# Shaping a minibinder for a LuxR family regulator

The target is a LuxR family transcriptional regulator from Bacteroidota, possibly a single domain of it.

Target sequence: MINILIADDHTMFVDGMESILTGESDLVVVGRSYDGPSVIEFLKDHEVDLVLLDVNLPGMNGIEVCKEISLNYANVKVLAISMFNEESFVSEILNNGAKGYILKNTGREELLKAIRTVAKNDSYFSKDVTETIMKSLMNQRKASSKAVSSIPKLSRREKEVLRLIAQEFTTQEIADNLYISLKTVESHRSSLLSKLNARNSVGLVRIALENNLLD

Starting binder, 73 residues: SKARVEYIRPVMFGMMRYIEIQGHYDVAAKVQRLYDNWDGREPDRFVDAVIDQLEKLPGQLRDDLIGVALDLQ

Folding the sequences together gives this model.
């Protein structure tokens, strides 16, 4: 049995949701909450497996509710549901612990699949939300690469690869040292060349030394 | 860490579904199999295995998605 809390202040939507879920033998709606604070209050006194969360709740917004659940109710899963597919809002609620995000115009079959998937601690996104997320991630990389006039922030792995390049390790030796494939090392090298605006490994090492990137 | 693994999962789900939406069903299925069988251990090796599948994608799609995956390492 999956114990579901519906957090939405629109009564007809909640009634429709309960009607859909009532036909399923593995799903139980254990309550309704109509604002952010009442979600948190309900979780204090009830066993809930999944919160079906409207991201536009009165009082305490969906991002804040997600963050509170993530910090204090780790076994509770969050499936966000919304009228809108806003790039920054989707990204932020997922960063705060939501396992899924669907649109309110979704059909019965997708809704049930999303609930069951998220309840198993897997992720689920509507098709349009998936495109929004992935385009956002890809665009953030391009914008960062294009707009930076100062030294960009290197990831943990990029710093490790850069240090080994500067120590004159071969691509294979780097792969062996970091327990990743030779192709992945080449991909990291290409990313470093792009981020540091270098043409080759000699230039890469020179820029790294000039900017104290090898500490 | 546990937080890093929890971030990797939704990004990889989005990636496999995005590949499917773009019409690359064979690659999407292989990434889905990797995702479904991953137990959360050795995230760098998991991401590395996904990158091997992403190499089979054409052109800019391949380069963009490999970039996203590299940021997870």
């Amino acid at each position: 049995m999956i114990n579901i809390l519906i957090a939405d202040d629109h009564t007809m939507f909640v009634d429709g949701m309960e009607s859909i879920l009532t036909g399923e033998s593995d799903l139980v709606v254990v309550g309704r909450s109509y604002d952010g604070p009442s979600v948190i209050e309900f979780l204090k006194d009830h066993e809930v497996d999944l919160v079906l969360l409207d991201v536009n709740l009165p009082g305490m917004n969906g991002i804040e509710v997600c963050k509170e659940i993530s910090l204090n109710y780790a076994n509770v899963k969050v499936l966000a549901i919304s009228m809108f597919n806003e790039e920054s809002f989707v990204s932020e609620i997922l960063n705060n612990g939501a396992k899924g995000y669907i649109l309110k115009n979704t059909g019965r079959e997708e809704l049930l699949k999303a609930i069951r998937t998220v309840a198993k601690n897997d992720s689920y996104f509507s098709k349009d939300v998936t495109e929004t997320i992935m385009k956002s991630l890809m665009n953030q990389r391009k914008a960062s690469s294009k707009a930076v006039s100062s030294i960009p922030k290197l990831s943990r792995r990029e710093k490790e690869v850069l240090r080994l390049i500067a120590q004159e390790f071969t691509t294979q030796e780097i792969a062996d040292n970091l327990y990743i494939s030779l192709k992945t090392v080449e991909s990291h090298r290409s990313s470093l060349l792009s981020k540091l605006n270098a043409r080759n490994s000699v230039g890469l090492v020179r820029i790294a030394l000039e900017n104290n990137l090898l500490d | 860490s546990k937080a890093r693994v929890e971030y990797i999962r939704p990004v990889m789900f989005g990636m496999m579904r995005y590949i499917e939406i773009q019409g690359h069903y064979d690659v999407a299925a292989k990434v889905q199999r990797l995702y479904d069988n991953w137990d959360g251990r050795e995230p760098d090796r998991f991401v590395d295995a996904v990158i091997d599948q992403l190499e089979k994608l054409p052109g800019q799609l391949r380069d963009d998605l490999i970039g996203v995956a590299l940021d997870l390492q």

The site on the target includes a loop around Phe125, a helix bearing Met134, Leu137 and Met138, and a polar region around Arg157 and His188. Binder helix 1 lies along the loop and helix, helix 3 faces the polar region, and helix 4 spans the helix and polar region.

All structures and outcomes here come from prediction, with no binding measured. Mutations always refer to the binder, and each mutant is compared with the parent sequence, the best design so far.

## 1. Ile21→Asp + Tyr35→Asn + Ile66→Thr

Predicted affinity falls, and the mutant cannot be placed reliably on the target. Binder Ile21 originally rests against target Lys127, Thr130 and Glu131, while the other two positions hardly reach the surface. Aspartate may be repelled by that glutamate, although losing three hydrophobic side chains could also loosen the fold.

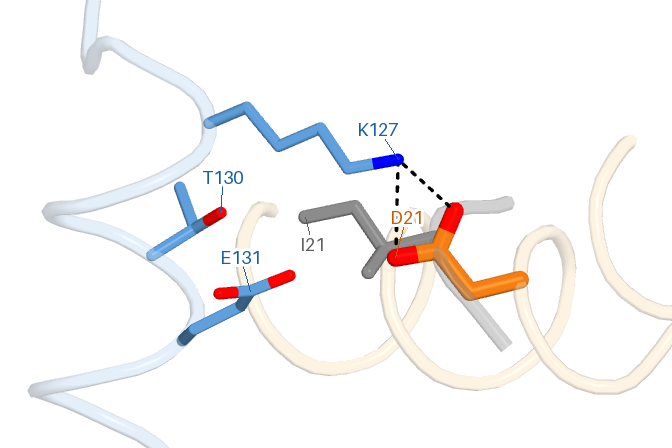
Ile21→Asp, with the old side chain gray, the new one orange, and target Lys127, Thr130 and Glu131 blue. Dashes in these pictures mark polar contacts in a single prediction; the discussion ignores those that don't recur across predictions.

## 2. Pro10→Met + Gly14→Ala

Predicted affinity rises sharply. Methionine keeps proline's contact with target Phe125 and adds Leu94. Alanine settles against target Phe125 and Met134, which glycine only grazes. Both replacements also favor helix formation, so packing and stability may together outweigh a lost salt bridge between binder Glu6 and target Lys99. Both mutations enter the parent sequence.

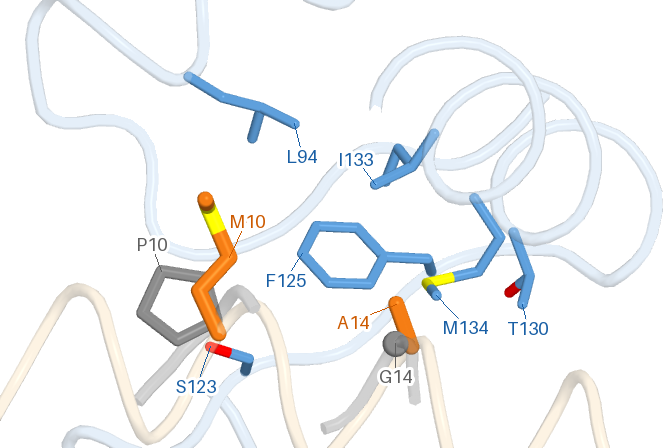
Pro10→Met + Gly14→Ala near target Leu94, Phe125 and Met134.

## 3. Arg9→Ser + Arg17→Ile

This pair brings a large fall in predicted affinity. Isoleucine still meets target Thr130 but cannot reproduce arginine's hydrogen bond to the target Phe125 backbone. Serine gives up a faint contact with the same loop. Poorer anchoring there is plausible, but the two effects cannot be separated.

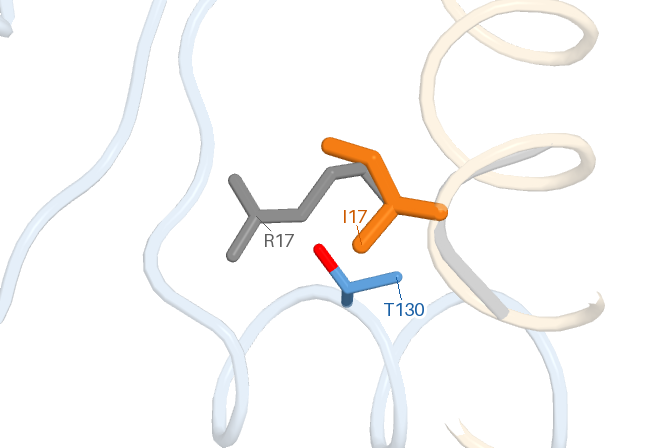
Arg17→Ile beside target Thr130.

## 4. Arg9→Ile + Phe13→Asp

Predicted affinity falls. Phenylalanine covers target Ser123, Tyr124 and Phe125, whereas aspartate reaches only the serine, and isoleucine makes no lasting contact. A short, charged side chain probably suits this partly aromatic surface poorly.

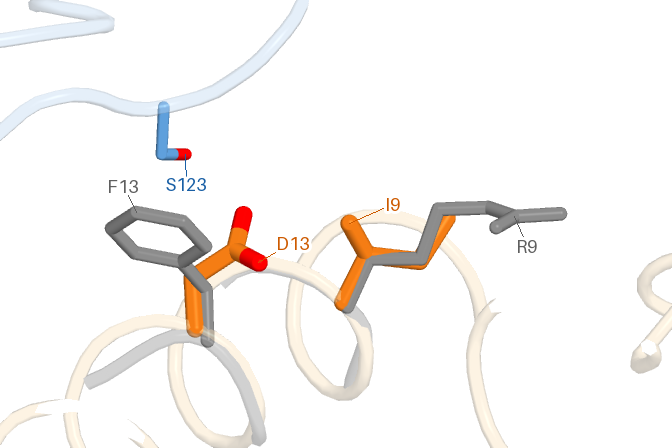
Arg9→Ile + Phe13→Asp with target Ser123.

## 5. Asp64→His + Leu65→Phe

Predicted affinity falls steeply, and no dependable model of the complex emerges. In the parent sequence, binder Asp64 touches target Met138 and pairs with target Lys142, while binder Leu65 skims the nearby methionines. Lost charge, added bulk or both could be responsible.

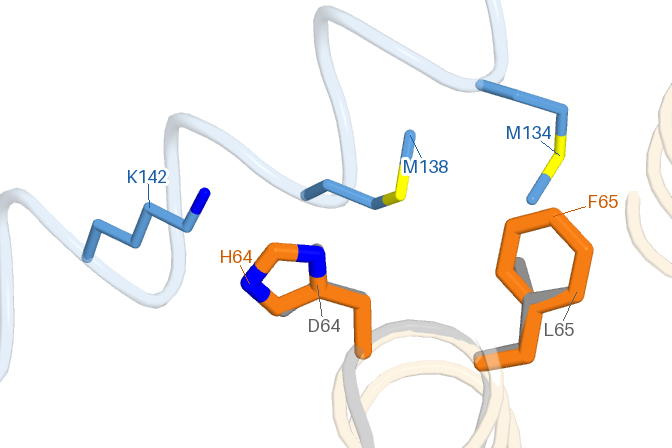
Asp64→His + Leu65→Phe superimposed on the parent's pose, with target Met134, Met138 and Lys142.

## 6. Glu6→Ala + Ile21→Pro

Here predicted affinity falls a long way. Binder Glu6 has little contact to lose, but proline retains only target Lys127 among isoleucine's partners. It may also distort helix 1, since it lacks a backbone hydrogen bond donor. New links from binder Arg17 to target Glu110 and Tyr124 do not compensate.

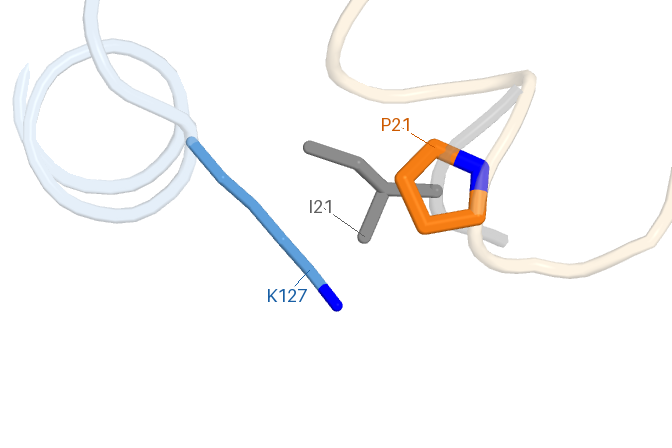
Ile21→Pro beside target Lys127.

## 7. Tyr7→Met + Val11→Ala + Tyr18→Phe

The result is a fall in predicted affinity. Phenylalanine preserves tyrosine's packing against target Glu131, Met134 and Met138. Target Leu137, however, loses cover: alanine reaches it less well than valine, and position 7 loses its light touch. That thinner packing may explain the decline.

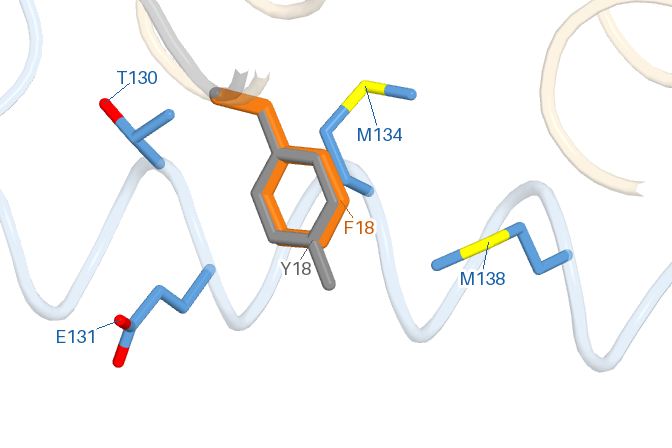
Tyr18→Phe among target Glu131, Met134 and Met138.

## 8. Arg9→Glu + Phe13→Tyr + Arg17→Lys

Predicted affinity rises. Where arginine only brushes the loop, glutamate forms a salt bridge with target Lys99 and hydrogen bonds to target Ser123, despite the like charge of target Asp122. Tyrosine keeps phenylalanine's contacts, and lysine loses the bond to the target Phe125 backbone. Glutamate looks the likeliest contributor, though it is not tested alone. All three mutations carry forward.

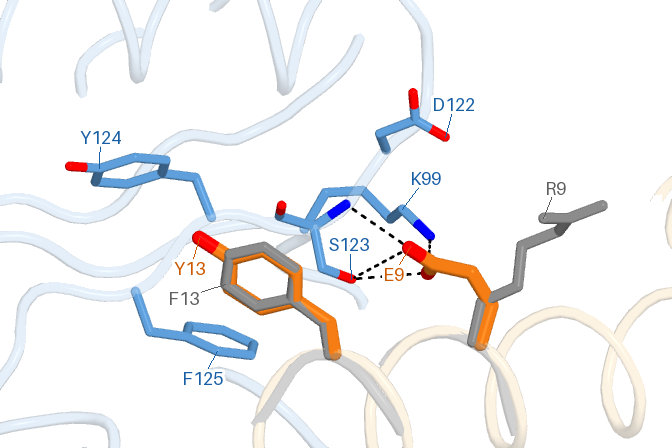
Arg9→Glu + Phe13→Tyr with target Lys99 and Asp122 through Phe125.

## 9. Tyr13→Asp + Ile21→Gln + Leu70→Ala

A steep fall in predicted affinity follows. Each position sheds packing: aspartate loses target Tyr124 and Phe125, glutamine loses target Thr130 and Glu131, and alanine leaves target Ser187 and His188. Binder Glu9 also loses its salt bridge. Glutamine's new hydrogen bond to the target Lys127 backbone appears to be a poor exchange.

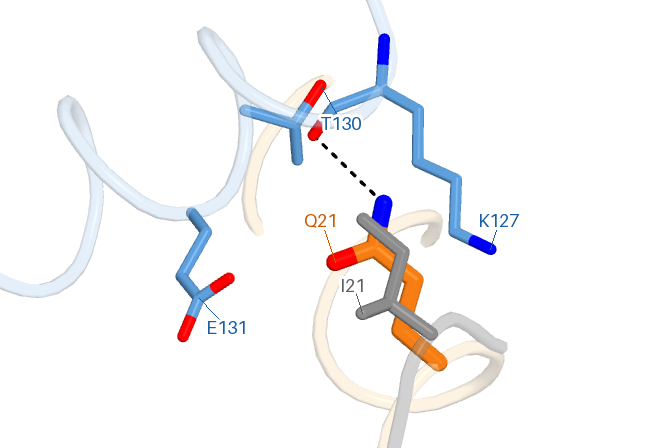
Ile21→Gln near target Lys127, Thr130 and Glu131.

## 10. Tyr13→Val + Asp64→Asn

Predicted affinity holds about level, and the parent sequence stays. Valine still contacts target Ser123 and Phe125, suggesting that a ring is unnecessary. Salt bridges to target Lys142 and Lys99 disappear, perhaps offset by a new hydrogen bond from binder Lys17 to the target Phe125 backbone.

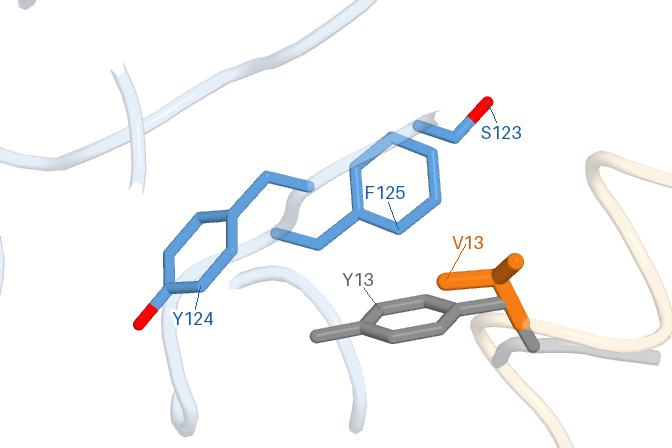
Tyr13→Val against target Ser123, Tyr124 and Phe125.

## 11. Tyr18→Trp + Ile21→Met

There is little change in predicted affinity, and neither mutation is kept. Tryptophan meets the same partners as tyrosine, while methionine holds target Lys127 and Thr130 but loses Glu131. Both positions seem to tolerate other large hydrophobic side chains.

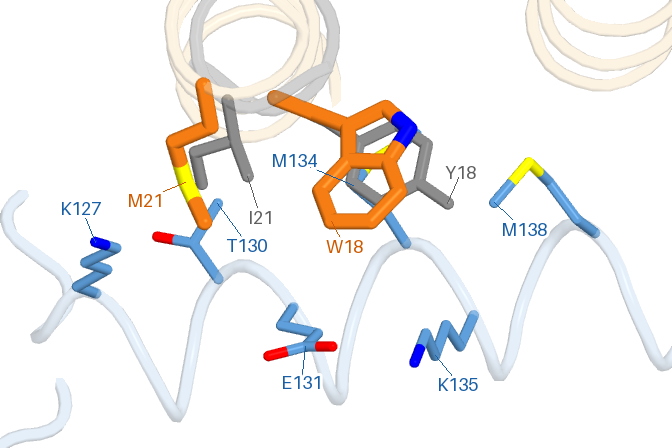
Tyr18→Trp + Ile21→Met along target Lys127, Thr130, Glu131, Met134 and Met138.

## 12. Gln22→Asn + Val68→Lys + Asp71→Ser

Predicted affinity falls sharply. Position 22 has only a marginal contact to lose. Lysine brings charge beside target Leu137 and gives up Met138, while serine removes the salt bridge to target Arg141. That arginine also loses its hydrogen bond to the binder Gly67 backbone, so helix 4 probably grips less well.

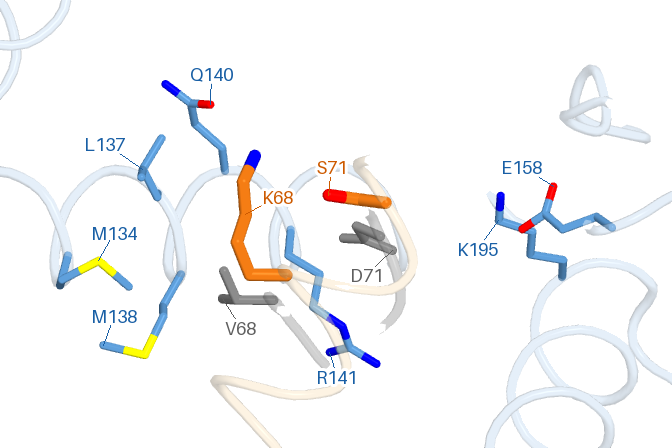
Val68→Lys + Asp71→Ser near target Leu137, Met138 and Arg141.

## 13. Arg4→Trp + Met10→Leu

With this pair, predicted affinity falls. Tryptophan removes a like charge near target Arg156 but finds no stable contact. Leucine only grazes target Leu94 and Phe125, and binder Glu9 loses its salt bridge. Methionine's longer, unbranched chain may fit this spot better.

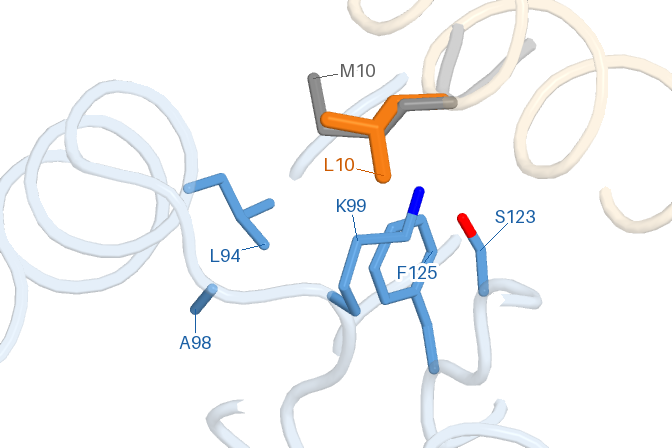
Met10→Leu near target Leu94, Lys99 and Phe125.

## 14. Leu65→Phe + Ile66→Val

Predicted affinity falls heavily. Phenylalanine actually gains packing against target Met134 and Met138, and valine, like isoleucine, scarcely meets target Ser187. These local contacts do not explain the result, although binder Glu9 loses its hydrogen bonds to target Ser123. Mutant 5 shares the phenylalanine, which suggests that its bulk disturbs the overall fit.

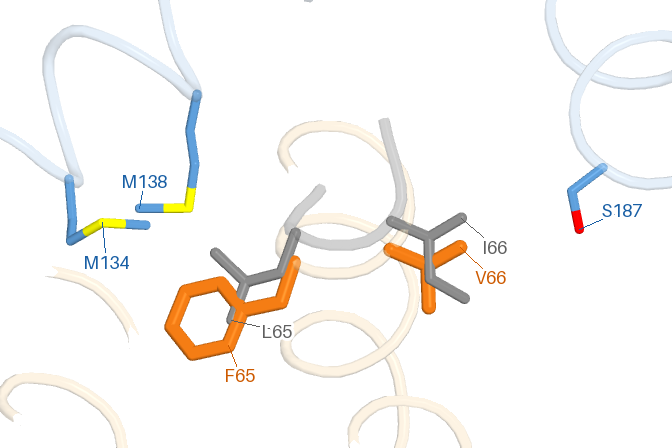
Leu65→Phe + Ile66→Val with target Met134, Met138 and Ser187.

## 15. Tyr13→Thr + Lys56→Gly

Predicted affinity is essentially unchanged, so the parent sequence stands. Threonine keeps target Ser123 and Phe125 but loses Tyr124, and position 56 lies off the interface. As in mutant 10, binder Lys17 gains its hydrogen bond to the loop while binder Glu9 loses its salt bridge, possibly an even trade.

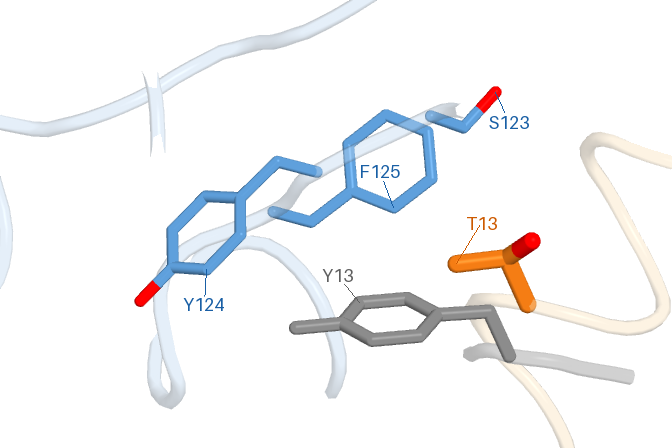
Tyr13→Thr against target Ser123, Tyr124 and Phe125.

## 16. Tyr13→Thr + Arg45→Gly

Predicted affinity rises, and both mutations are kept. Threonine packs as in mutant 15, but now binder Glu9 holds target Lys99 while binder Lys17 also bonds to the loop. Glycine removes a faint contact with target Tyr179, and helix 3 shifts its polar contacts. The comparison points toward position 45, though its own contacts offer no explanation and position 56 differs too.

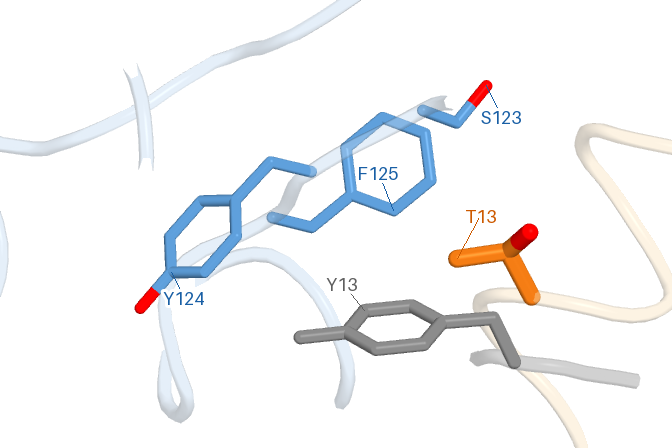
Tyr13→Thr in this mutant, with target Ser123, Tyr124 and Phe125.

## 17. Met15→Arg + Glu55→Val

Predicted affinity falls greatly, leaving the binder's placement uncertain. In the parent sequence, methionine lies against target Met134, while glutamate touches target Lys183 and hydrogen bonds to target Ser187. Putting charge in a hydrophobic contact and removing a polar partner could each be costly.

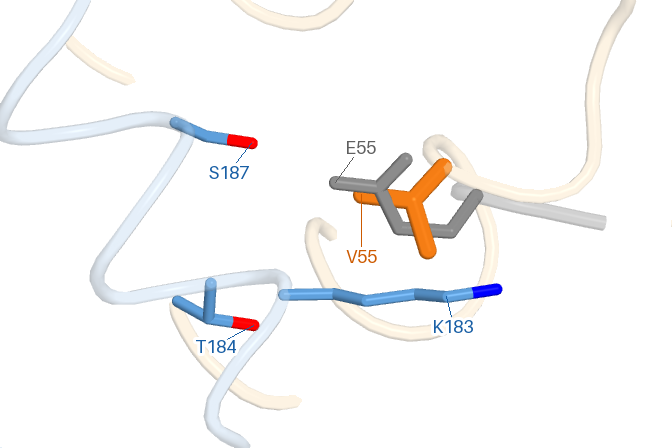
Glu55→Val near target Lys183, Thr184 and Ser187.

## What this target wants from a binder

Mutant 16 ranks best, with predicted affinity far above the start. It carries Arg9→Glu + Pro10→Met + Phe13→Thr + Gly14→Ala + Arg17→Lys + Arg45→Gly.

Final sequence: SKARVEYIEMVMTAMMKYIEIQGHYDVAAKVQRLYDNWDGREPDGFVDAVIDQLEKLPGQLRDDLIGVALDLQ

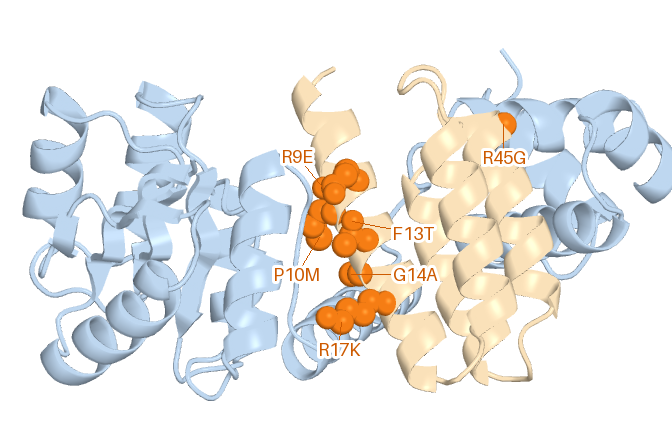
The final complex, with the target pale blue, the binder pale orange and side chains that differ from the start as orange spheres.

Because the mutations come in groups, individual preferences remain inferences. At the target's Phe125 loop, the predictions favor binder Met10 and Ala14 for packing, an uncharged residue at 13, and Lys or Arg at 17 to reach the backbone. Binder Glu9 complements target Lys99.

Along the target's methionine-bearing helix, they favor hydrophobic side chains at binder positions 11, 15, 21 and 68, an aromatic at 18, and Asp71 opposite target Arg141. In the polar region, the best design presents the acidic residues of helix 3, including Glu55, and packs Leu70 against target His188.

The predictions argue against proline within helix 1, aspartate at binder positions 13 or 21, positive charge at 15 or 68, and phenylalanine at 65.